# Designing a minibinder against a DUF3291 protein

The starting design is a 65-residue minibinder with three helices, and it has no reliably predicted position on its target, a DUF3291 domain-containing protein from Alphaproteobacteria (possibly one domain of it). All structures and binding effects here are model predictions, and experiments might show otherwise.

Target sequence: MPIISVTRFKPRSLLQLPSFAFHASRAIDQIRRAEGWIDGAVKRDADHAFWTMTVWKDEESMLAYVSGGAHGAAMPRLADMAVEASVVRWSTDSPVLPAWSEAVKRMRTAGRPSRLRRPGPDHVALAYPNASEVFGMRL

Starting design: HFFSPFFHFFRLILKKAGGNKKQRRKLLRAAVLGIPDAEDENAEMTPEEEAVLEGMEKAVEAAEQ

Structure prediction before any mutation:
């Protein structure tokens, strides 16, 4: 059954992004071979959060991707730099991207906060404000 | 489990820019700083925003080597 995965990430400071981008760019060949990936989109909102959503053919394909080496190598760095981070996933009958409005609503109602080293005050309760999109792109 | 597709964000910027440094800077400005993809590339930025953008450009270039 197809799986939708949505992530929200808010860095503590944009000054940390160049270091992360360096590591992400070097690992890009390792992620280009993700089997079972169907579609995806990204956005940046006015609250400075980065949103990503992806569609996978099944949960196994998604879990194989998230446990991959390049993704695992980045996790300690992301946990150090984030003030907020959360994820929501659900099964769907149709392997198509949802509207961003649905993804945002599901994150608000069913999202789970990620484990962070120094979370901000809005992190655990997902108390971040509603924020409009300022940039978006289809993967 | 937390950040599975986050790496695609930077991969897509690099792919769409196609090695064009001016286009790369424009996309990074919009995606990282949240400043809209404006026709006026001379729009004001704070010194901190400029430093972040330059750092991102340099990090991407260094990783391509």
């Amino acid at each position: 059954m197809p799986i939708i995965s949505v992530t929200r990430f808010k860095p503590r400071s944009l000054l940390q992004l160049p270091s992360f981008a360096f590591h992400a760019s070097r690992a890009i060949d390792q992620i280009r071979r993700a089997e079972g990936w169907i579609d995806g989109a990204v956005k940046r909102d006015a609250d400075h959060a980065f949103w990503t959503m992806t569609v996978w053919k099944d949960e196994e394909s998604m879990l194989a991707y998230v446990s991959g080496g390049a993704h695992g190598a980045a996790m300690p760095r992301l946990a150090d730099m984030a003030v907020e981070a959360s994820v929501v996933r659900w099964s769907t009958d149709s392997p198509v991207l949802p509207a961003w409005s649905e993804a945002v609503k599901r994150m608000r109602t069913a999202g789970r906060p990620s484990r962070l080293r120094r979370p901000g005050p809005d992190h655990v309760a997902l108390a971040y404000p509603n924020a409009s999109e300022v940039f978006g792109m289809r993967l | 489990h937390f950040f599975s597709p986050f790496f695609h964000f930077f991969r897509l910027i690099l792919k769409k820019a196609g090695g064009n440094k001016k286009q790369r800077r424009k996309l990074l400005r919009a995606a990282v700083l949240g400043i809209p993809d404006a026709e006026d590339e001379n729009a004001e930025m704070t010194p901190e925003e400029e430093a972040v953008l330059e750092g991102m450009e340099k990090a991407v270039e260094a990783a391509e080597q």

Each variant is made from the best design so far, called the reference, and compared with it. Replacements are always in the binder.

## The three helices and the N-terminus

Problem: What does Ala31→Gly do in helix 2?

Solution: It performs about the same in silico and is not kept. Neither design docks convincingly, so there are no contacts to compare.

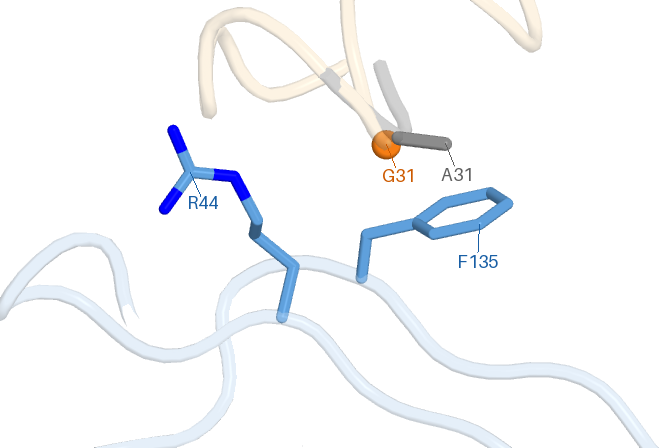
Ala31→Gly near target Arg44 and Phe135, with the old side chain gray, the new one orange and target residues blue. In every panel, a dashed line is a polar contact in that particular model; some don't hold up in repeat predictions, and the text doesn't count them.

Problem: How do Arg11→His in helix 1 and Gly55→Met in helix 3 fare together?

Solution: This variant far outperforms the start in silico and becomes the reference. A well-defined pose appears. His11 hydrogen-bonds to target Tyr65 and the backbone of Ala24 and Ala27, while nestling against Ile28, Gln30 and Ile31. Met55 rests on target Pro18. A compact polar ring plausibly suits the first site and a greasy side chain the second, but their shares cannot be separated.

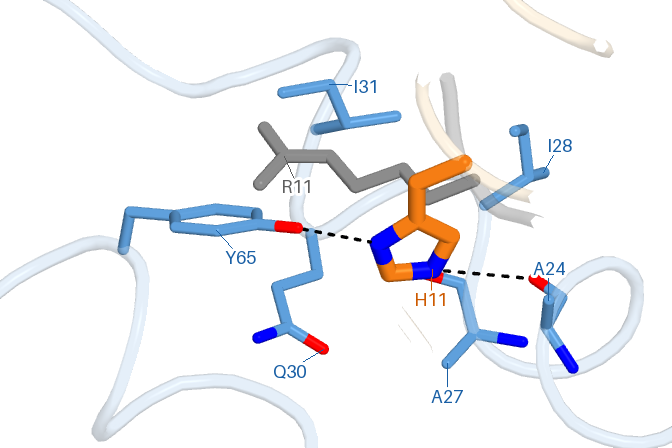
Arg11→His among target Ala24, Ala27, Ile31 and Tyr65, with the old binder laid onto the new pose.

Problem: Does His1→Lys matter at the N-terminus?

Solution: The result is level in silico, and the reference stands. His1 only grazes target Ala70, and lysine finds no lasting partner, suggesting little depends on this side chain.

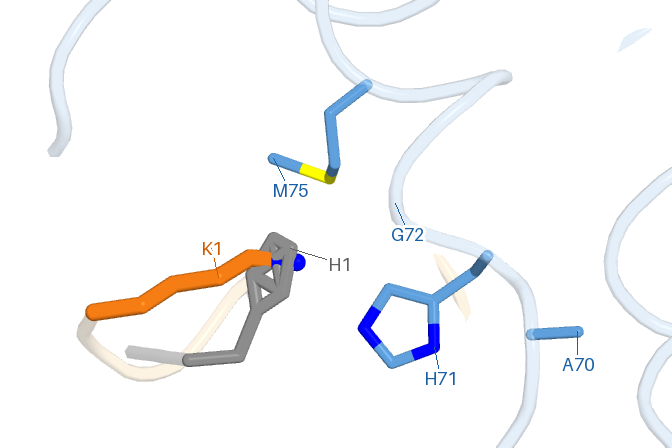
His1→Lys near target Ala70, His71 and Met75.

## Helix 1 and its neighbors

Problem: What follows from Phe7→Trp and Leu14→Gln, both in helix 1?

Solution: The pair underperforms in silico and is dropped. Trp7 keeps target Met75 and Leu78, trades His23 for Ala27 and hydrogen-bonds to Gln30. Gln14 swaps packing on target Ala24 and Ser25 for a hydrogen bond to Ser25 and contact with Ile28. Binder Phe10 and Val60 also lose contacts, so the new polar bonds may not repay the disturbed packing.

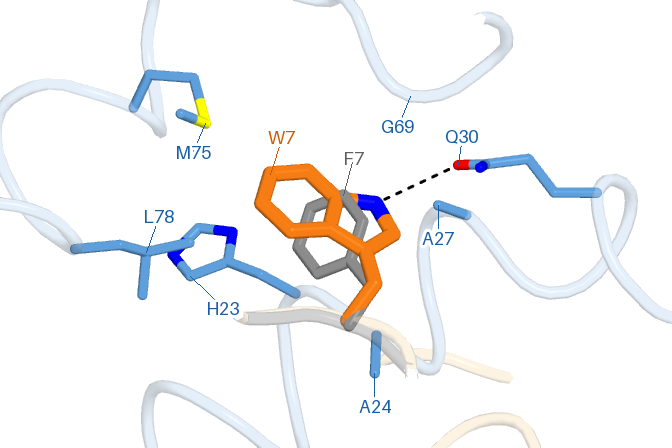
Phe7→Trp near target His23, Ala27, Gln30 and Leu78.

Problem: How does His11→Phe fare with Leu33→Phe in helix 2?

Solution: In silico it underperforms, leaving the reference in place. Phe11 still touches target Ile28, Ile31 and Tyr65, but its ring has no nitrogens to make histidine's hydrogen bonds. That loss is the likelier cause, since position 33 only brushes target Arg44 before, and Arg44 and Leu14 after.

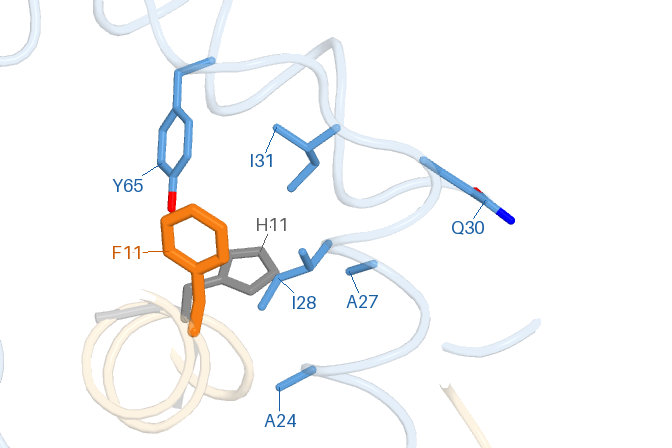
His11→Phe among target Ala24, Ala27, Ile31 and Tyr65.

Problem: What happens with Ala30→Leu in helix 2 and Met55→Trp in helix 3?

Solution: The variant underperforms badly in silico and is discarded. In the reference, Ala30 lies against target Phe135 and Met55 against Pro18. With both enlarged, no dependable pose remains, perhaps because one or both sites lack room.

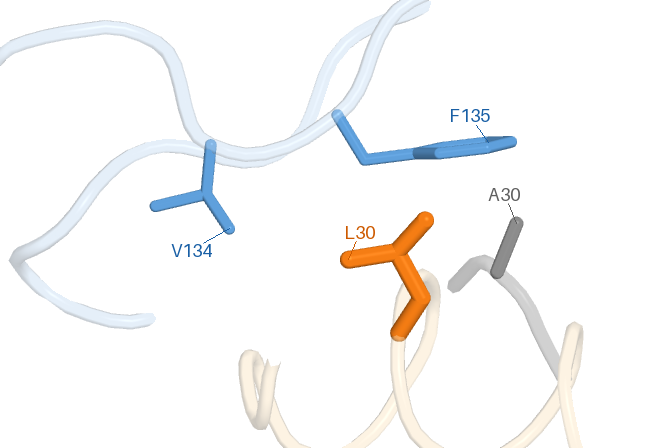
Ala30→Leu beside target Val134 and Phe135.

Problem: What do Phe9→Ile and Lys15→Ala do to helix 1?

Solution: They underperform by a wide margin in silico and are not kept. Binder Phe9 covers target strand residues Val42, Lys43, Phe50 and Thr52, whereas isoleucine reaches only Val42 and Phe50. Lys15 lies along target Ile31 and Trp37, while alanine merely skims Ile28. Both replacements give up packing surface, so either could be responsible.

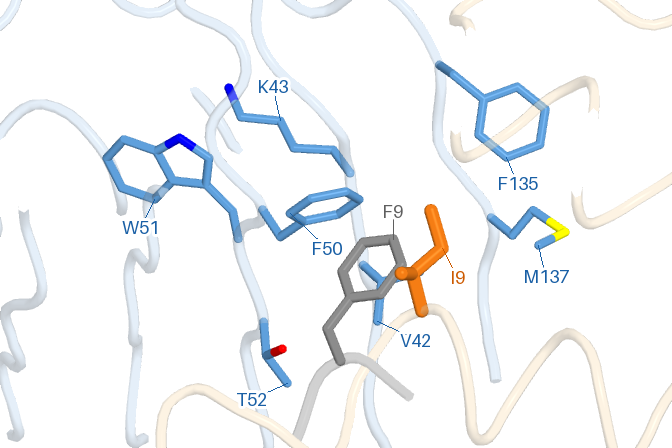
Phe9→Ile against target Val42, Lys43, Phe50 and Thr52.

## The loop after helix 2

Problem: What is the effect of Ile35→Arg in this loop?

Solution: It outperforms the reference in silico and takes its place. Local contacts do not explain this, as both side chains only brush target Val134 and Phe135. Arginine may suit a largely exposed position better. Elsewhere, binder Lys16 gains a hydrogen bond to the backbone of target Arg138, and Ala38 meets target Phe135, though a few other contacts lapse.

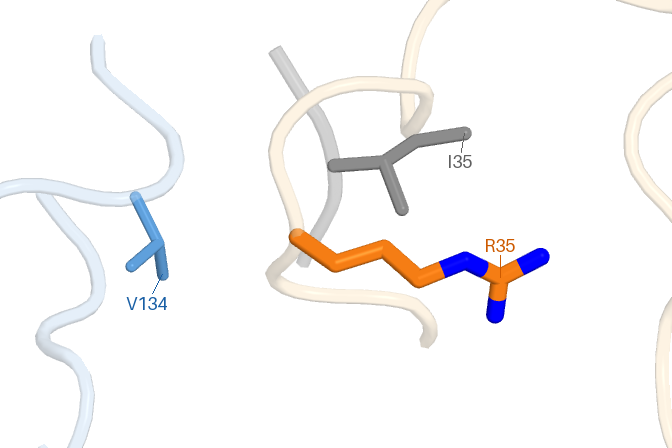
Ile35→Arg near target Val134.

## The contact faces of helices 1 and 3

Problem: How do Phe7→Val in helix 1 and Val60→Ile in helix 3 compare?

Solution: They roughly match the reference in silico and are not adopted. Val7 retains target His23 and Ala24 but lets go of His71 and Leu78. Ile60 repeats valine's packing on target Ala21 and Ser25 and its backbone hydrogen bond to Ser25. A ring at position 7 appears dispensable.

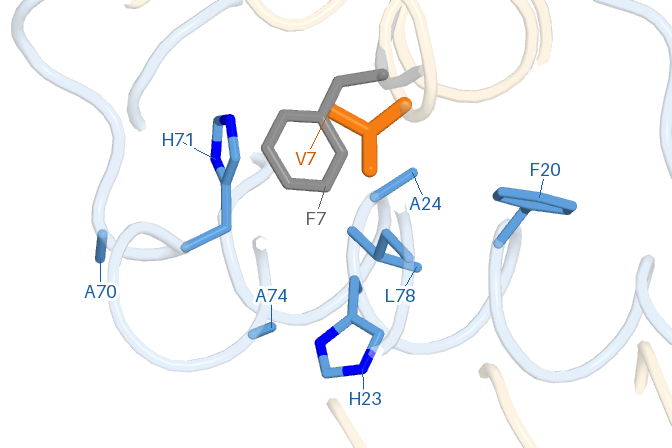
Phe7→Val near target His23, Ala24, His71 and Leu78.

Problem: What comes of pairing Phe7→Gln with His11→Val?

Solution: This pairing underperforms in silico and is set aside. Gln7 preserves phenylalanine's contacts and adds a hydrogen bond to the backbone of target His23. Val11 touches only target Ala24 and Ile31 and makes none of histidine's hydrogen bonds, so position 11 is the likelier source of the decline.

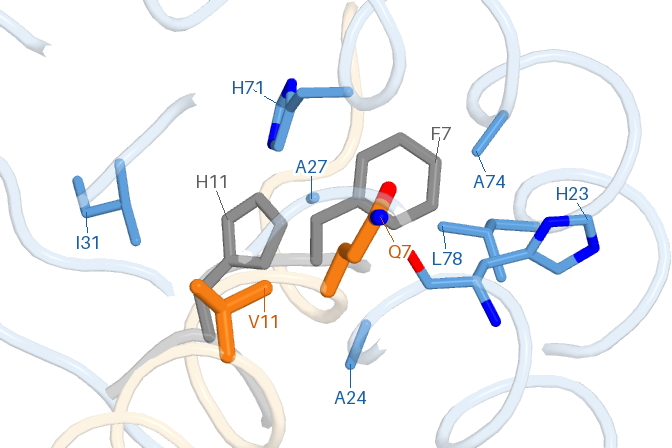
Phe7→Gln and His11→Val near target His23, Ala24, Ala27 and Ile31.

Problem: What does Phe9→Tyr do on its own?

Solution: Little changes in silico, so phenylalanine stays. Tyrosine keeps the packing on target Val42, Arg44 and Phe50, and packs on Thr52 in place of a backbone hydrogen bond to it. The shared aromatic ring seems to do the work, with no evident benefit from the hydroxyl.

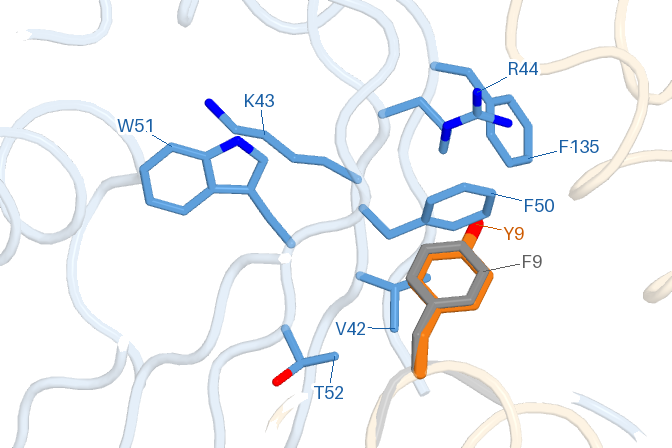
Phe9→Tyr against target Val42, Arg44, Phe50 and Thr52.

Problem: How does helix 1 respond to Phe10→Met and Lys16→Arg?

Solution: The variant heavily underperforms in silico and is dropped. Met10 keeps target Phe20 and Ala21 but exchanges Leu17 for Ala24. Arg16 holds target Leu139 yet loses Met137 and the hydrogen bond to the Arg138 backbone. Although hydrophobicity and charge are conserved, shape seems to matter at one or both positions.

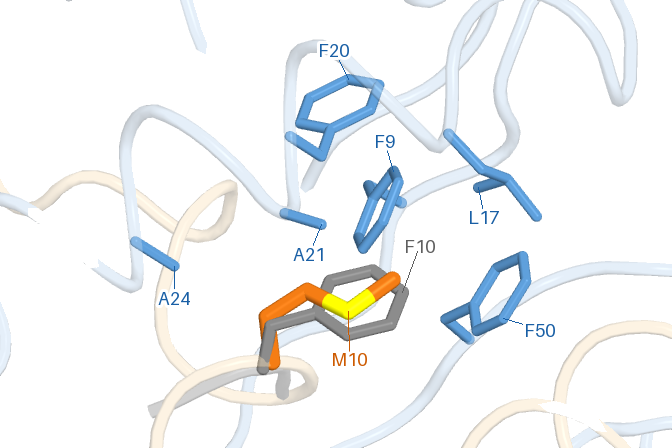
Phe10→Met among target Leu17, Phe20, Ala21 and Ala24.

Problem: What results from His11→Thr with Arg35→Asn in the loop?

Solution: In silico, the pair underperforms by a long way and is not kept. Thr11 still hydrogen-bonds to the backbone of target Ala24, but loses the bonds to Ala27 and Tyr65 and the packing on Ile28. It is probably too short to span the site. Asn35 only grazes target Val134, though its role cannot be dismissed, since this position has mattered without close contacts.

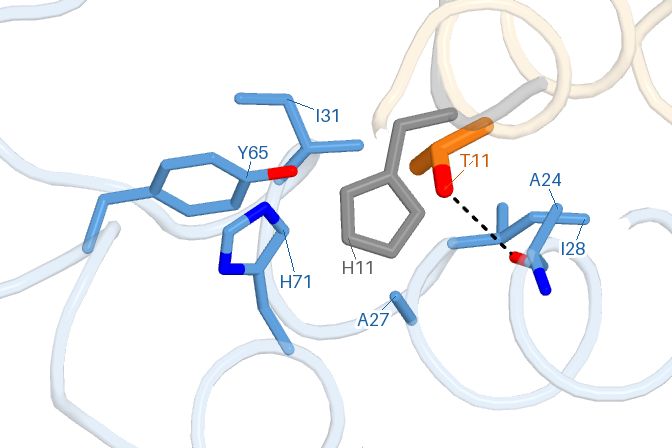
His11→Thr among target Ala24, Ala27, Ile28 and Tyr65.

Problem: How do Ala38→Ser in the loop and Met56→Glu in helix 3 fare?

Solution: They severely underperform in silico, and the reference stands. Ala38 packs against target Phe135, and Met56 against Leu17 and Pro18. After the replacements, the binder cannot be placed reliably. Both put polar groups on nonpolar surfaces, and burying glutamate's charge could be especially costly.

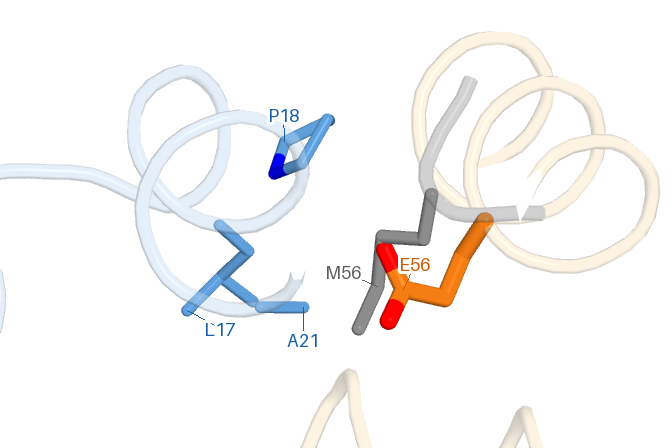
Met56→Glu beside target Leu17, Pro18 and Ala21.

Problem: What does Phe10→Ala do alongside Glu64→Asp in helix 3?

Solution: The variant greatly underperforms in silico and is discarded. Alanine gives up the ring's packing on target Leu17, Phe20 and Ala21, and scarcely reaches Ala24. Either acid at position 64 only skims target Ser25, which points to the vacated hydrophobic site as the main cause.

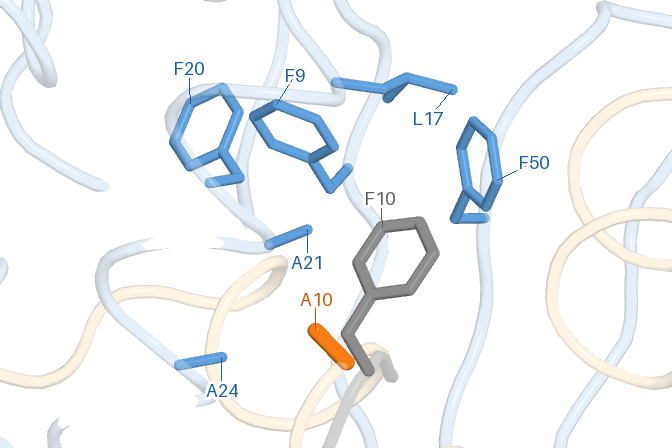
Phe10→Ala among target Leu17, Phe20, Ala21 and Ala24.

Problem: What happens with Phe6→Ala and Phe7→Val at the start of helix 1?

Solution: This variant outperforms the reference in silico and replaces it. Ala6 keeps target Phe9 and Phe20 while giving up Met75, Leu78, Ala79, Ala85 and Leu116. Val7 retains target His23, Ala24 and Leu78, losing His71. Nearby, binder His8 gains a hydrogen bond to target Thr52, and Phe2 and Phe3 find target Met75 and Thr7. Smaller side chains may let the helix seat better. Val7 brought no gain alongside Ile60, hinting at Ala6 or the combination, but Ala6 is never tested alone.

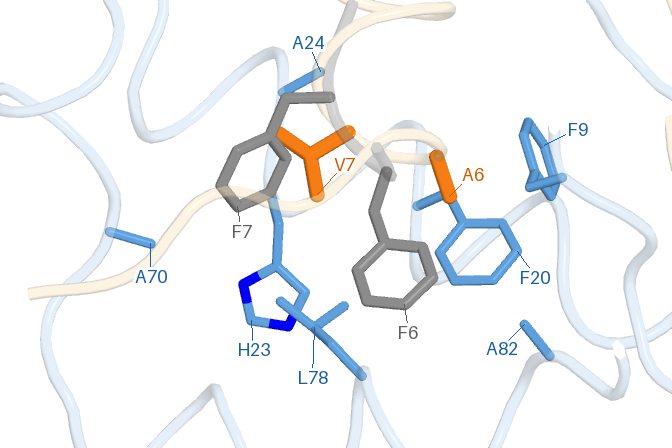
Phe6→Ala and Phe7→Val near target Phe9, Phe20, His23 and Leu78.

## The edges and center of the interface

Problem: What do Gly34→Pro in the loop and Met55→Arg in helix 3 do?

Solution: Together they underperform in silico and are not adopted. Gly34 brushes target Arg44, Val134 and Phe135, while proline brushes Arg44 and His48. Arg55 still rests on target Pro18. Binder Pro36 loses target Val134, and Lys16 loses its hydrogen bond to Arg138. Proline may constrain the loop, or charge may suit position 55 poorly.

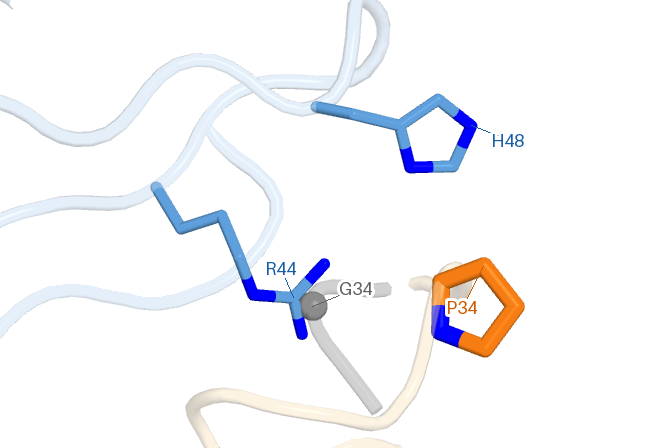
Gly34→Pro near target Arg44 and His48, with the old binder laid onto the new pose.

Problem: How does Phe9→Tyr fare with Leu27→Phe in helix 2?

Solution: It is on a par with the reference in silico, which stays. Tyr9 covers the same target residues as phenylalanine: Phe9, Val42, Phe50, Trp51 and Thr52. Phe27 leans on target Met137 just as leucine does. The preserved packing fits the unchanged result.

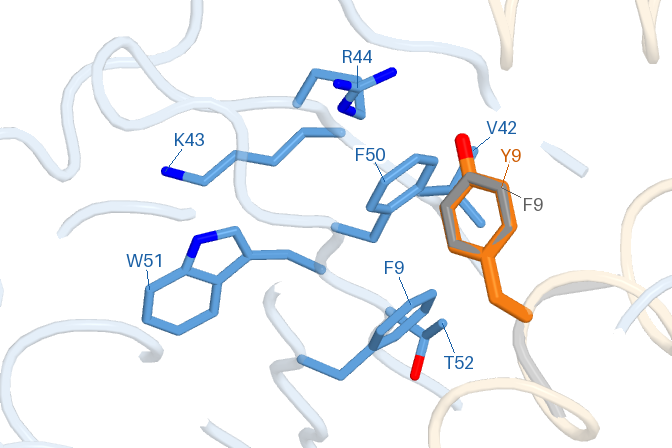
Phe9→Tyr against target Phe9, Val42, Phe50, Trp51 and Thr52.

Problem: What follows from Phe9→Val and Phe10→Leu?

Solution: The pair underperforms sharply in silico and is dropped. Val9 reaches only target Val42 and Phe50, losing Phe9, Trp51 and Thr52. Leu10 keeps target Ala21 and gains Ala24, but leaves Leu17 and Phe20. The whole pose shifts, suggesting that these rings help hold the binder in register.

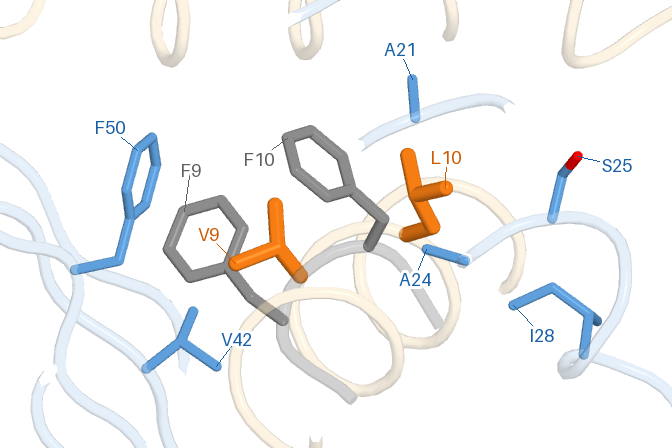
Phe9→Val and Phe10→Leu near target Ala21, Ala24, Val42 and Phe50, with the old binder laid onto the new pose.

## The complete interface

The best design carries Phe6→Ala, Phe7→Val, Arg11→His, Ile35→Arg and Gly55→Met. It far outperforms the start in silico and has a confidently predicted interface.

Final design: HFFSPAVHFFHLILKKAGGNKKQRRKLLRAAVLGRPDAEDENAEMTPEEEAVLEMMEKAVEAAEQ

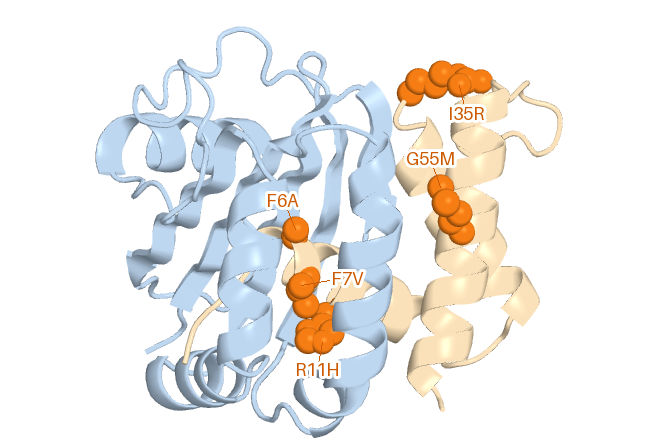
The final complex, with the target pale blue, the binder pale orange and side chains that differ from the start as orange spheres.

## What this target wants

The predictions favor a binder whose first helix lies between the target's strands and the helix running through Phe20 and Ala24. Binder position 9 prefers an aromatic ring, phenylalanine or tyrosine, over target Val42, Phe50 and Thr52. Position 10 prefers phenylalanine against target Leu17, Phe20 and Ala21. Position 11 prefers histidine, which bridges target Tyr65 and the backbone of Ala24 and Ala27. The smaller alanine and valine are favored as a pair at positions 6 and 7.

Around this core, the best design uses methionines at 55 and 56 on the target's Leu17–Pro18 patch, and alanines at 30 and 38 against target Phe135. Lys15 reaches target Trp37, Lys16 reaches the Arg138 backbone, and arginine is preferred to isoleucine at loop position 35.

The predictions argue against nonaromatic side chains at 9 and 10 and against losing histidine's hydrogen bonds at 11. They also caution against added bulk at 30 and 55, charge at 55 and 56, and proline at 34. All of these warnings come from paired replacements, so the blame at any single position remains an inference.